# Minibinder substitutions against an Acidithiobacillus ABC transporter ATP-binding protein

The target was an ABC transporter ATP-binding protein from Acidithiobacillus.

Target sequence: MSNLENPAQNCPLLLCKDISKSYGQTAILQNISLELPAAQIVALLGPNGAGKSTLLTCLTGLVLPNHGAIQIMGQNVAQLDVQRRIQTGYVPQEFSGFSWLRVHQLLDLIAGFYPAADRYWKKLEDWASLDPAKKVQELSGGQRQRLAIVLAMRHRPRVLLLDEPVSQLDPQARQDFLSLLHEHVQEREAAVLLSSHIVSDLERICSRFLVLHHGRMLADWPRQTLQPGETETRFLELTREVS

Starting minibinder sequence: MKDEIEKLQKNSDFQVITYYLRIAAPSSKKKNRKKAKKIFRSALRKFVKKYFKDEEDYRELASEADKRIDRYFPD

Computed backbone of the complex, before any changes:
Amino acid sequence: MSNLENPAQNCPLLLCKDISKSYGQTAILQNISLELPAAQIVALLGPNGAGKSTLLTCLTGLVLPNHGAIQIMGQNVAQLDVQRRIQTGYVPQEFSGFSWLRVHQLLDLIAGFYPAADRYWKKLEDWASLDPAKKVQELSGGQRQRLAIVLAMRHRPRVLLLDEPVSQLDPQARQDFLSLLHEHVQEREAAVLLSSHIVSDLERICSRFLVLHHGRMLADWPRQTLQPGETETRFLELTREVS
Amino acid sequence: MKDEIEKLQKNSDFQVITYYLRIAAPSSKKKNRKKAKKIFRSALRKFVKKYFKDEEDYRELASEADKRIDRYFPD
């Protein structure tokens, strides 16, 4: 039963309809539709190879789908204006771009693309705890993941697309990051899509769980319909039964 | 060559560089545009050279990288 009071409060910050994507003869995504509401963290679950990274890169506008439409803050993702682009953040599954730059050089370069008031977030940078003098190529996988998170979130965007952002973080760093993410979502009324194949800590902060498998969206579970600890069990059962 | 272009587009480093390139051009102040354009061109060219060693493939893929620079940093 839908509530038709005040449609502006119900407008998603990101909307995609009937997204399909193939590479050559291989279909990667088939008829994907989803919405990211303001002030919510949505989890995108799926085994490796399910199409999660392809979906996220389509949603950023980096990869054009073969069919379907994507909007961020009411504009087609392929033609976003500058005001909307600076409201986006993206964490790739792996980050080693700009490998010859030192951390401080990369941070300064990227900061220059955003308003000055959005260039510093002490808690986030303290959490990342990166040596500014090291080159990006000298960082461990976990350190590069922290750097990618800082680059994606330091400007406090309203739309975040995070590809396996916690996969290389130790348990404490993961918990601290998820707490920072949750605080940001509350403060900015941000919309977040966070992909993962590891579920355990997401029940505390995510409002919905989407399950992607073999390029199709198999499930969409509001958090309130799940018992504590139930999400992982249902995810494993659903992806095992389909394969 | 189409397969090589698809491999390039799927690579996470190329995606990251391209993502920030899309943000950089319309967001950069005039004083920063020349420096940013140079850094992004260098990043894309180094990436293409790192992953593609055939001289002919390099030229075609470097041209694709340059087209992305020119799309976001028109002269």

All structures and binding outcomes described here were computed, and none was measured experimentally.

## Trial 1: Y20F

Y20F, in the binder's second helix, left predicted binding about the same. Phenylalanine kept tyrosine's contact with target I110 and also reached L151, while binder T18 lost target L62. The hydroxyl appeared dispensable in this background, and the starting design remained the parent sequence.

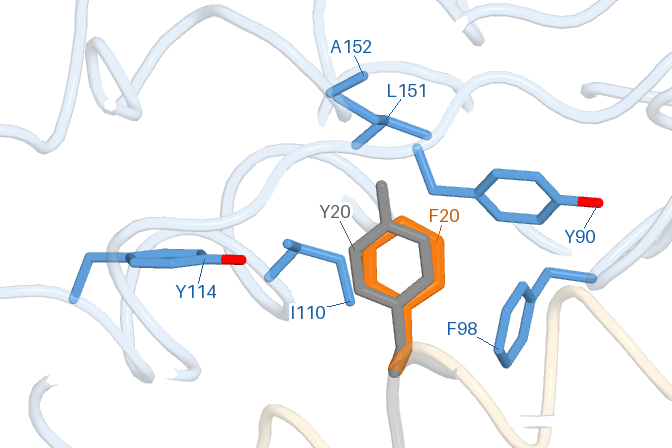
Y20F near target I110 and L151, with the old side chain gray, the new one orange and target residues blue. Only one of the repeated predictions is pictured each time, with dashes for its possible hydrogen bonds; the description keeps to bonds found in a majority of the models.

## Trial 2: A24L

A24L ranked worse and was dropped. Alanine in helix 2 had rested against target F113, and leucine extended to I110 and Y114 as well. Binder F40, however, lost its contact with F113, suggesting that the larger side chain crowded a shared surface.

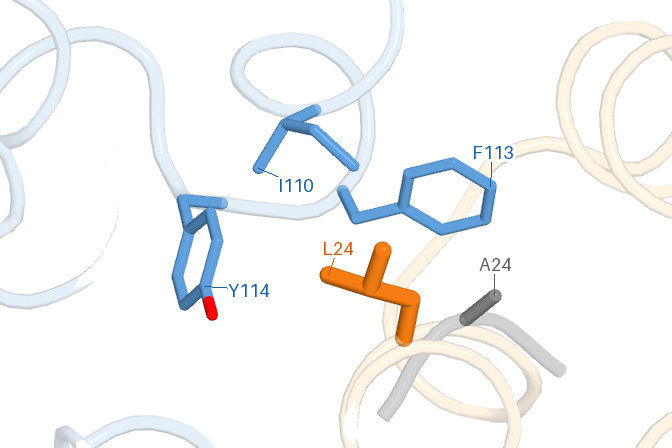
A24L with target I110, F113 and Y114.

## Trial 3: D13S

D13S was predicted to impair binding and was not kept. Aspartate, early in helix 2, had hydrogen-bonded to both the side chain and backbone of target S96. Serine held only the side-chain bond, probably being too short to anchor this loop as well.

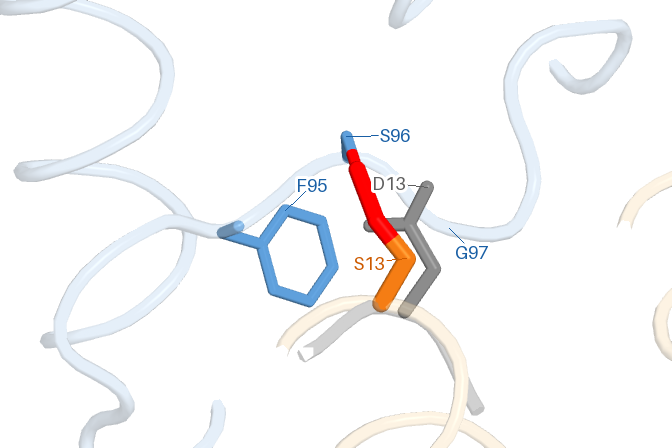
D13S beside target F95, S96 and G97.

## Trial 4: S12R

The ranking hardly moved with S12R, so serine stayed. Serine in helix 2 had only grazed target E94. Arginine brushed S53, Q93 and E94 but formed no salt bridge to exploit its charge.

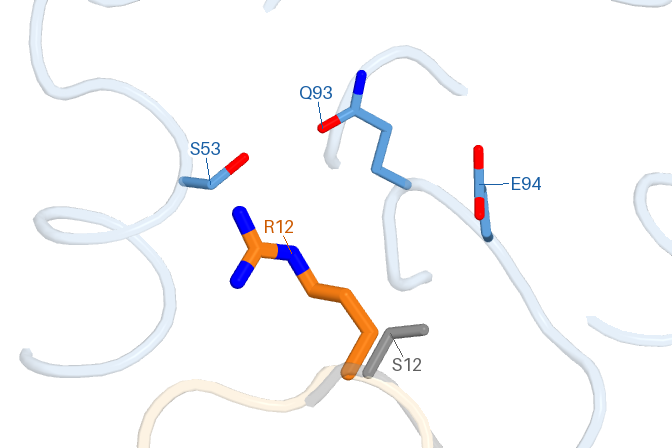
S12R near target S53, Q93 and E94.

## Trial 5: K46E

K46E was predicted to improve binding and entered the parent sequence. Lysine in helix 3 had lain against target W100. Glutamate kept that contact and accepted hydrogen bonds from the backbone and side chain of S99, while binder R22 rearranged its contacts elsewhere. Either the new bonds or the removal of lysine could have accounted for the gain.

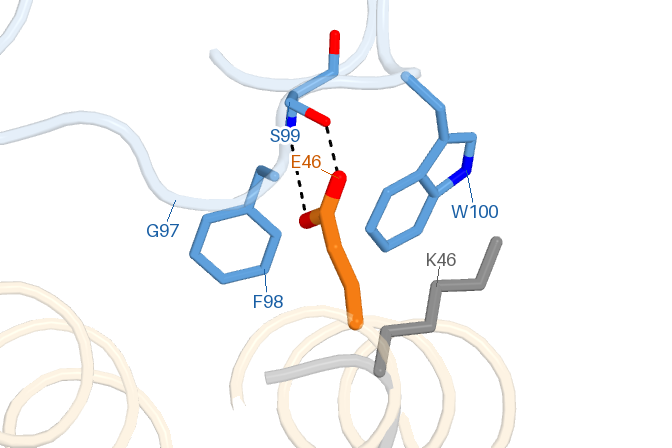
K46E alongside target G97, F98, S99 and W100.

## Trial 6: S27V

S27V ranked better and was carried forward with K46E. Serine, at the end of helix 2, had touched target F113 and hydrogen-bonded to its backbone. Valine gave up the bond but offered the ring a branched, nonpolar surface, which apparently suited it better. Binder E46 also gained a bond to the target F98 backbone.

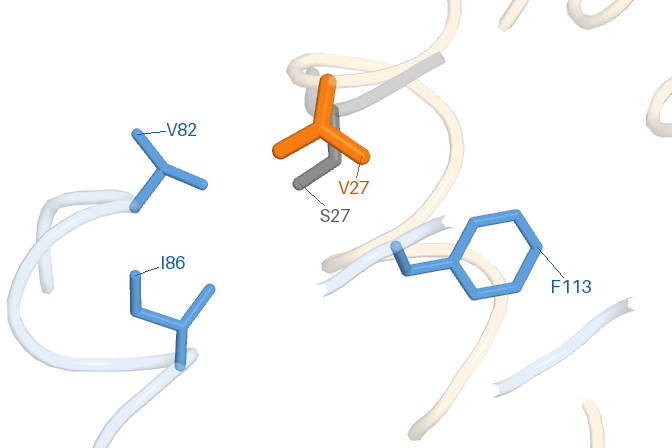
S27V with target V82, I86 and F113.

## Trial 7: I23F

I23F ranked far worse and was discarded. Isoleucine in helix 2 had nestled against target Y114, whereas phenylalanine met T60 and R85 instead. Binder T18 lost target L62 and binder Y19 lost target G89, suggesting that the ring disturbed the seating of the helix.

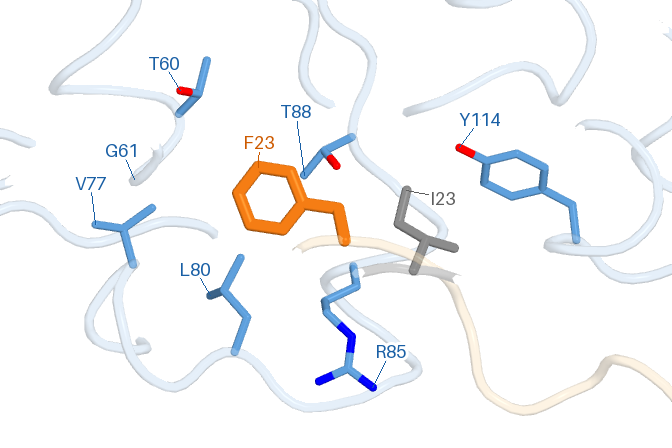
I23F among target T60, R85, T88 and Y114.

## Trial 8: Y19H

Predicted binding was essentially unchanged by Y19H, and tyrosine was retained. In this helix 2 position, histidine preserved the contacts with target L62, Y90 and the T88 backbone, but lost those with G89 and the T88 side chain. New packing by binder Q15, V16 and Y20 may have compensated.

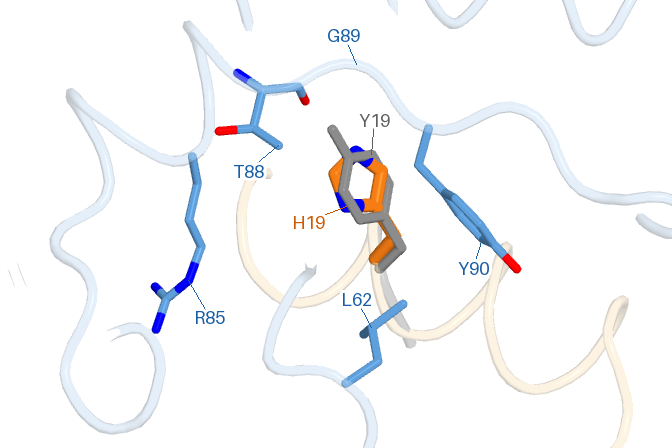
Y19H with target L62, T88, G89 and Y90.

## Trial 9: Y20F

Y20F, now in the K46E/S27V background, was predicted to impair binding severely and was not adopted. Here the tyrosine hydrogen-bonded to the target L151 backbone, a bond absent from the starting model. Phenylalanine touched I110 and L151 but could not supply it, and binder E46 lost its bonds to the target F98 and S99 backbone. The hydroxyl's value seemed to depend on the background.

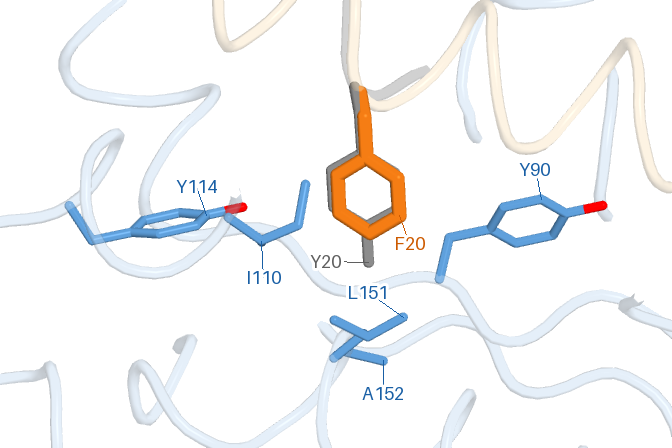
Y20F near target I110, L151 and A152.

## Trial 10: S42E

S42E ranked level with the parent sequence, which stayed as it was. Serine and glutamate both touched target W100 from helix 3, and the carboxylate found no new partner.

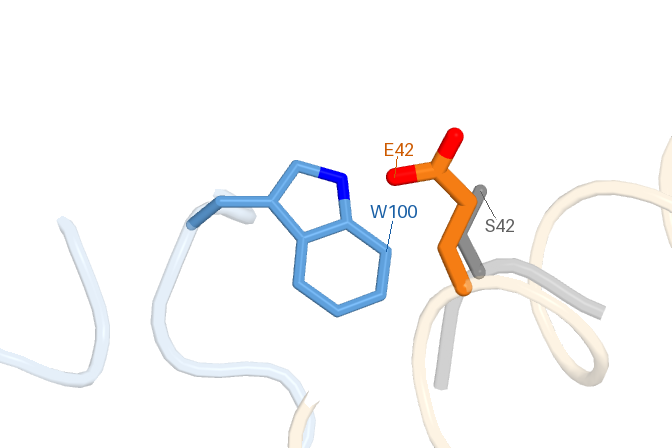
S42E beside target W100.

## Trial 11: S28P

S28P ranked far worse and was set aside. Serine, in the loop after helix 2, had skimmed target F113, while proline made no consistent target contact. Binder A36 also lost F113, and binder E46 lost its bonds to the target backbone. Proline's restricted geometry may have altered the loop and shifted helix 3.

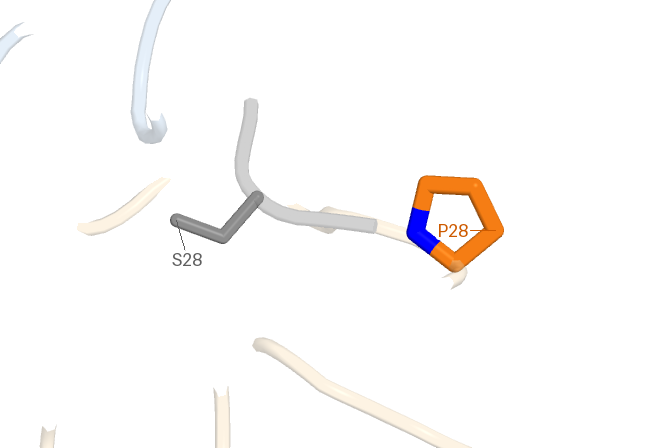
S28P with the old binder superimposed on the new pose and no target residue near enough to show.

## Trial 12: F40Y

F40Y was predicted to impair binding substantially, so phenylalanine stayed. Both rings reached from helix 3 to target F98 and F113, but with tyrosine, binder A36 lost F113 and binder E46 lost the F98 backbone. The added hydroxyl probably fitted poorly in this nonpolar cluster.

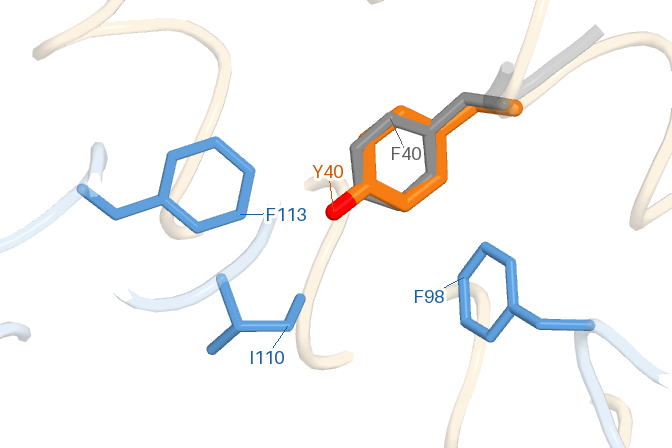
F40Y with target F98, I110 and F113.

## Trial 13: V27A

V27A ranked worse, and valine was kept. Alanine still touched target F113, although binder E46 no longer packed against target S99. Together with S27V, this suggested that position 27 benefited from nonpolar bulk that neither alanine nor serine provided.

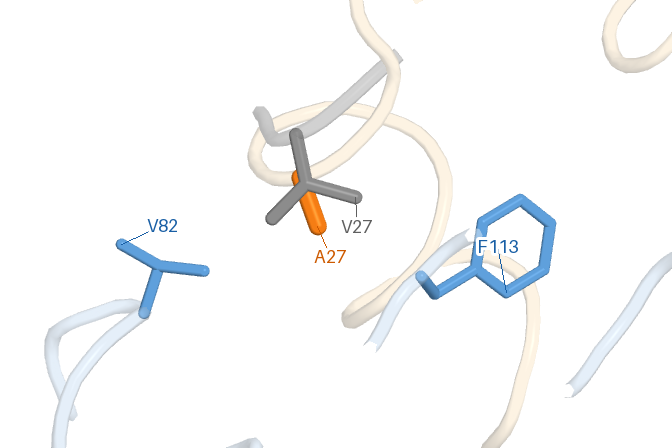
V27A near target V82 and F113.

## Trial 14: S42F

S42F was predicted to impair binding and was dropped. Phenylalanine contacted target W100 as serine had, but nearby binder E46 lost its hydrogen bonds to target F98 and S99. Since glutamate had been tolerated here, the rigid ring may have been hard to accommodate.

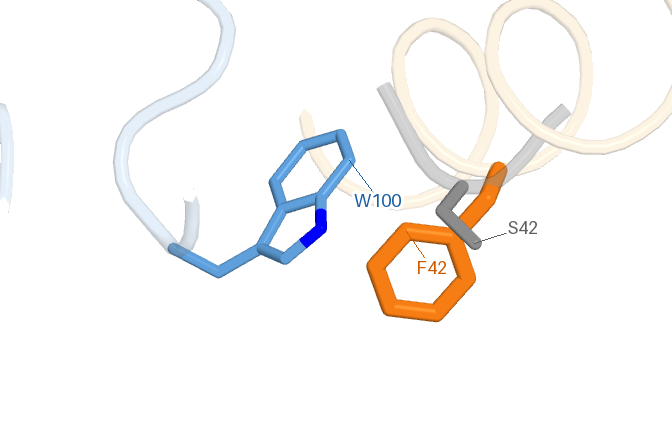
S42F beside target W100.

## Trial 15: E46I

E46I made no appreciable difference to the ranking, and glutamate remained. Isoleucine kept the contact with target W100 but made none of the hydrogen bonds to F98 or S99. Nonpolar packing may have replaced them, or the earlier gain may have come mainly from removing lysine. Lost E46 bonds were therefore unlikely to explain other trials' declines on their own.

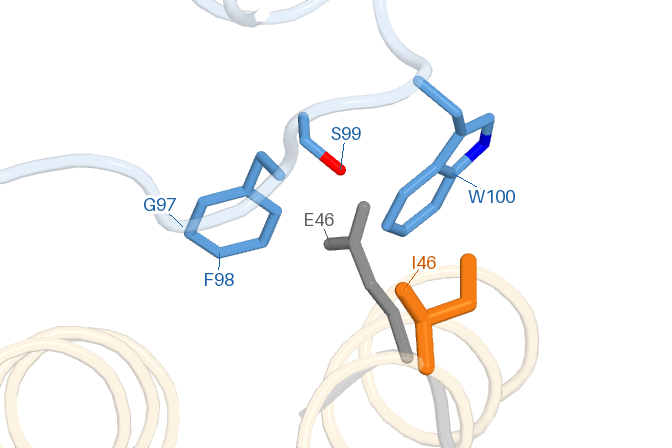
E46I alongside target G97, F98, S99 and W100.

## Trial 16: F40G

F40G ranked far worse and was discarded. Phenylalanine had bridged target F98 and F113, but the glycine variant could not be placed reliably on the target, so its contacts were unknown. Glycine probably left a cavity and may also have destabilized helix 3.

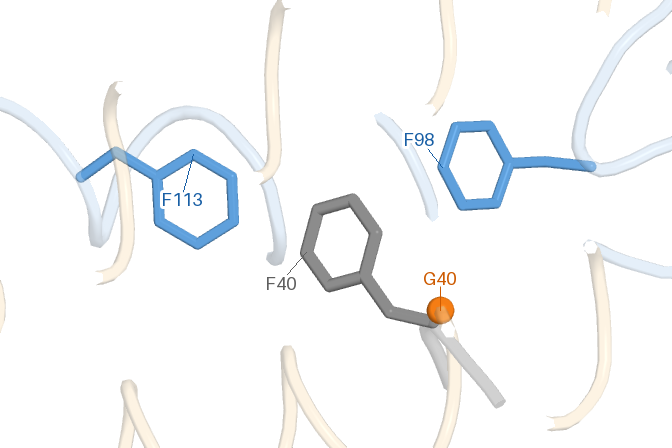
F40G with target F98 and F113.

## Trial 17: D13N

D13N was predicted to improve binding and joined K46E/S27V in the parent sequence. Asparagine kept aspartate's hydrogen bonds to target S96, added a bond to the G97 backbone and touched F95. Binder V16, Y20 and F47 gained packing, while A36 and K50 lost contacts. The amide, unlike serine, matched aspartate's reach, and its ability to donate as well as accept hydrogen bonds probably suited this loop.

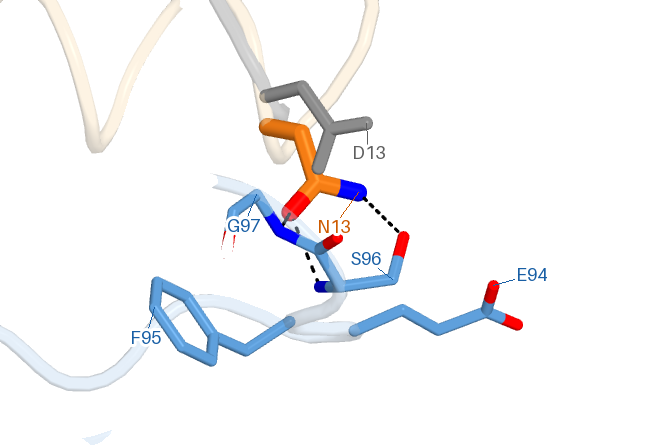
D13N beside target E94, F95, S96 and G97.

## Trial 18: K10Q

With K10Q, predicted binding stayed about the same, and lysine was retained. Both side chains lay against target Y23 from helix 1, so the positive charge appeared unnecessary for that contact.

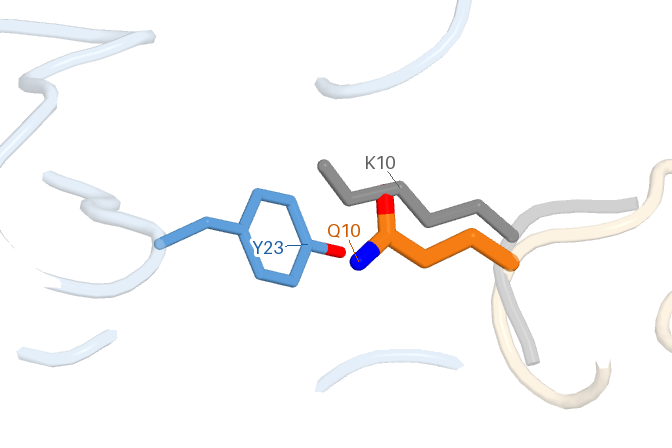
K10Q beside target Y23.

## D13N/S27V/K46E

The best design carried D13N/S27V/K46E. It ranked far better than the starting design, and its interface was predicted with confidence.

Final minibinder sequence: MKDEIEKLQKNSNFQVITYYLRIAAPVSKKKNRKKAKKIFRSALREFVKKYFKDEEDYRELASEADKRIDRYFPD

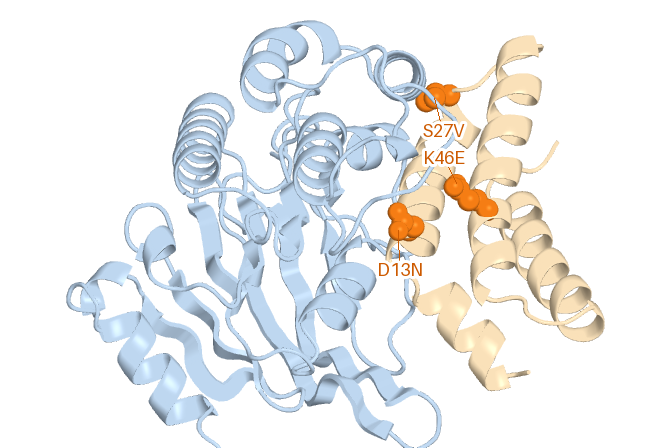
The whole final complex, with the target pale blue, the binder pale orange and side chains differing from the start as orange spheres.

## What the predictions favored against this target

Helices 2 and 3 of the binder carried most of the interface, covering a largely nonpolar surface that included target F98, I110, F113 and Y114. The predictions favored closely fitted hydrophobic side chains there: isoleucine at binder position 23, alanine at 24, valine at 27 and phenylalanine at 40. Binder V16, I17, I39 and A43 also packed against the target, but were never varied.

Polar groups were favored where they could reach the target backbone. Asparagine ranked best at binder position 13, facing target S96 and G97, and tyrosine was preferred at 20 once it bonded to target L151. Binder position 19 accepted tyrosine or histidine. At binder position 46, beside target W100, glutamate ranked above lysine, and isoleucine did about as well as glutamate. Binder positions 10, 12 and 42 tolerated the polar replacements tried, without gain.

The predictions argued against extra bulk at binder positions 23 and 24, a shorter side chain at 13 or 27, proline at 28, tyrosine or glycine at 40, and phenylalanine at 42. Additional contacts did not ensure a better ranking, and a substitution that was neutral in one background could be costly in another.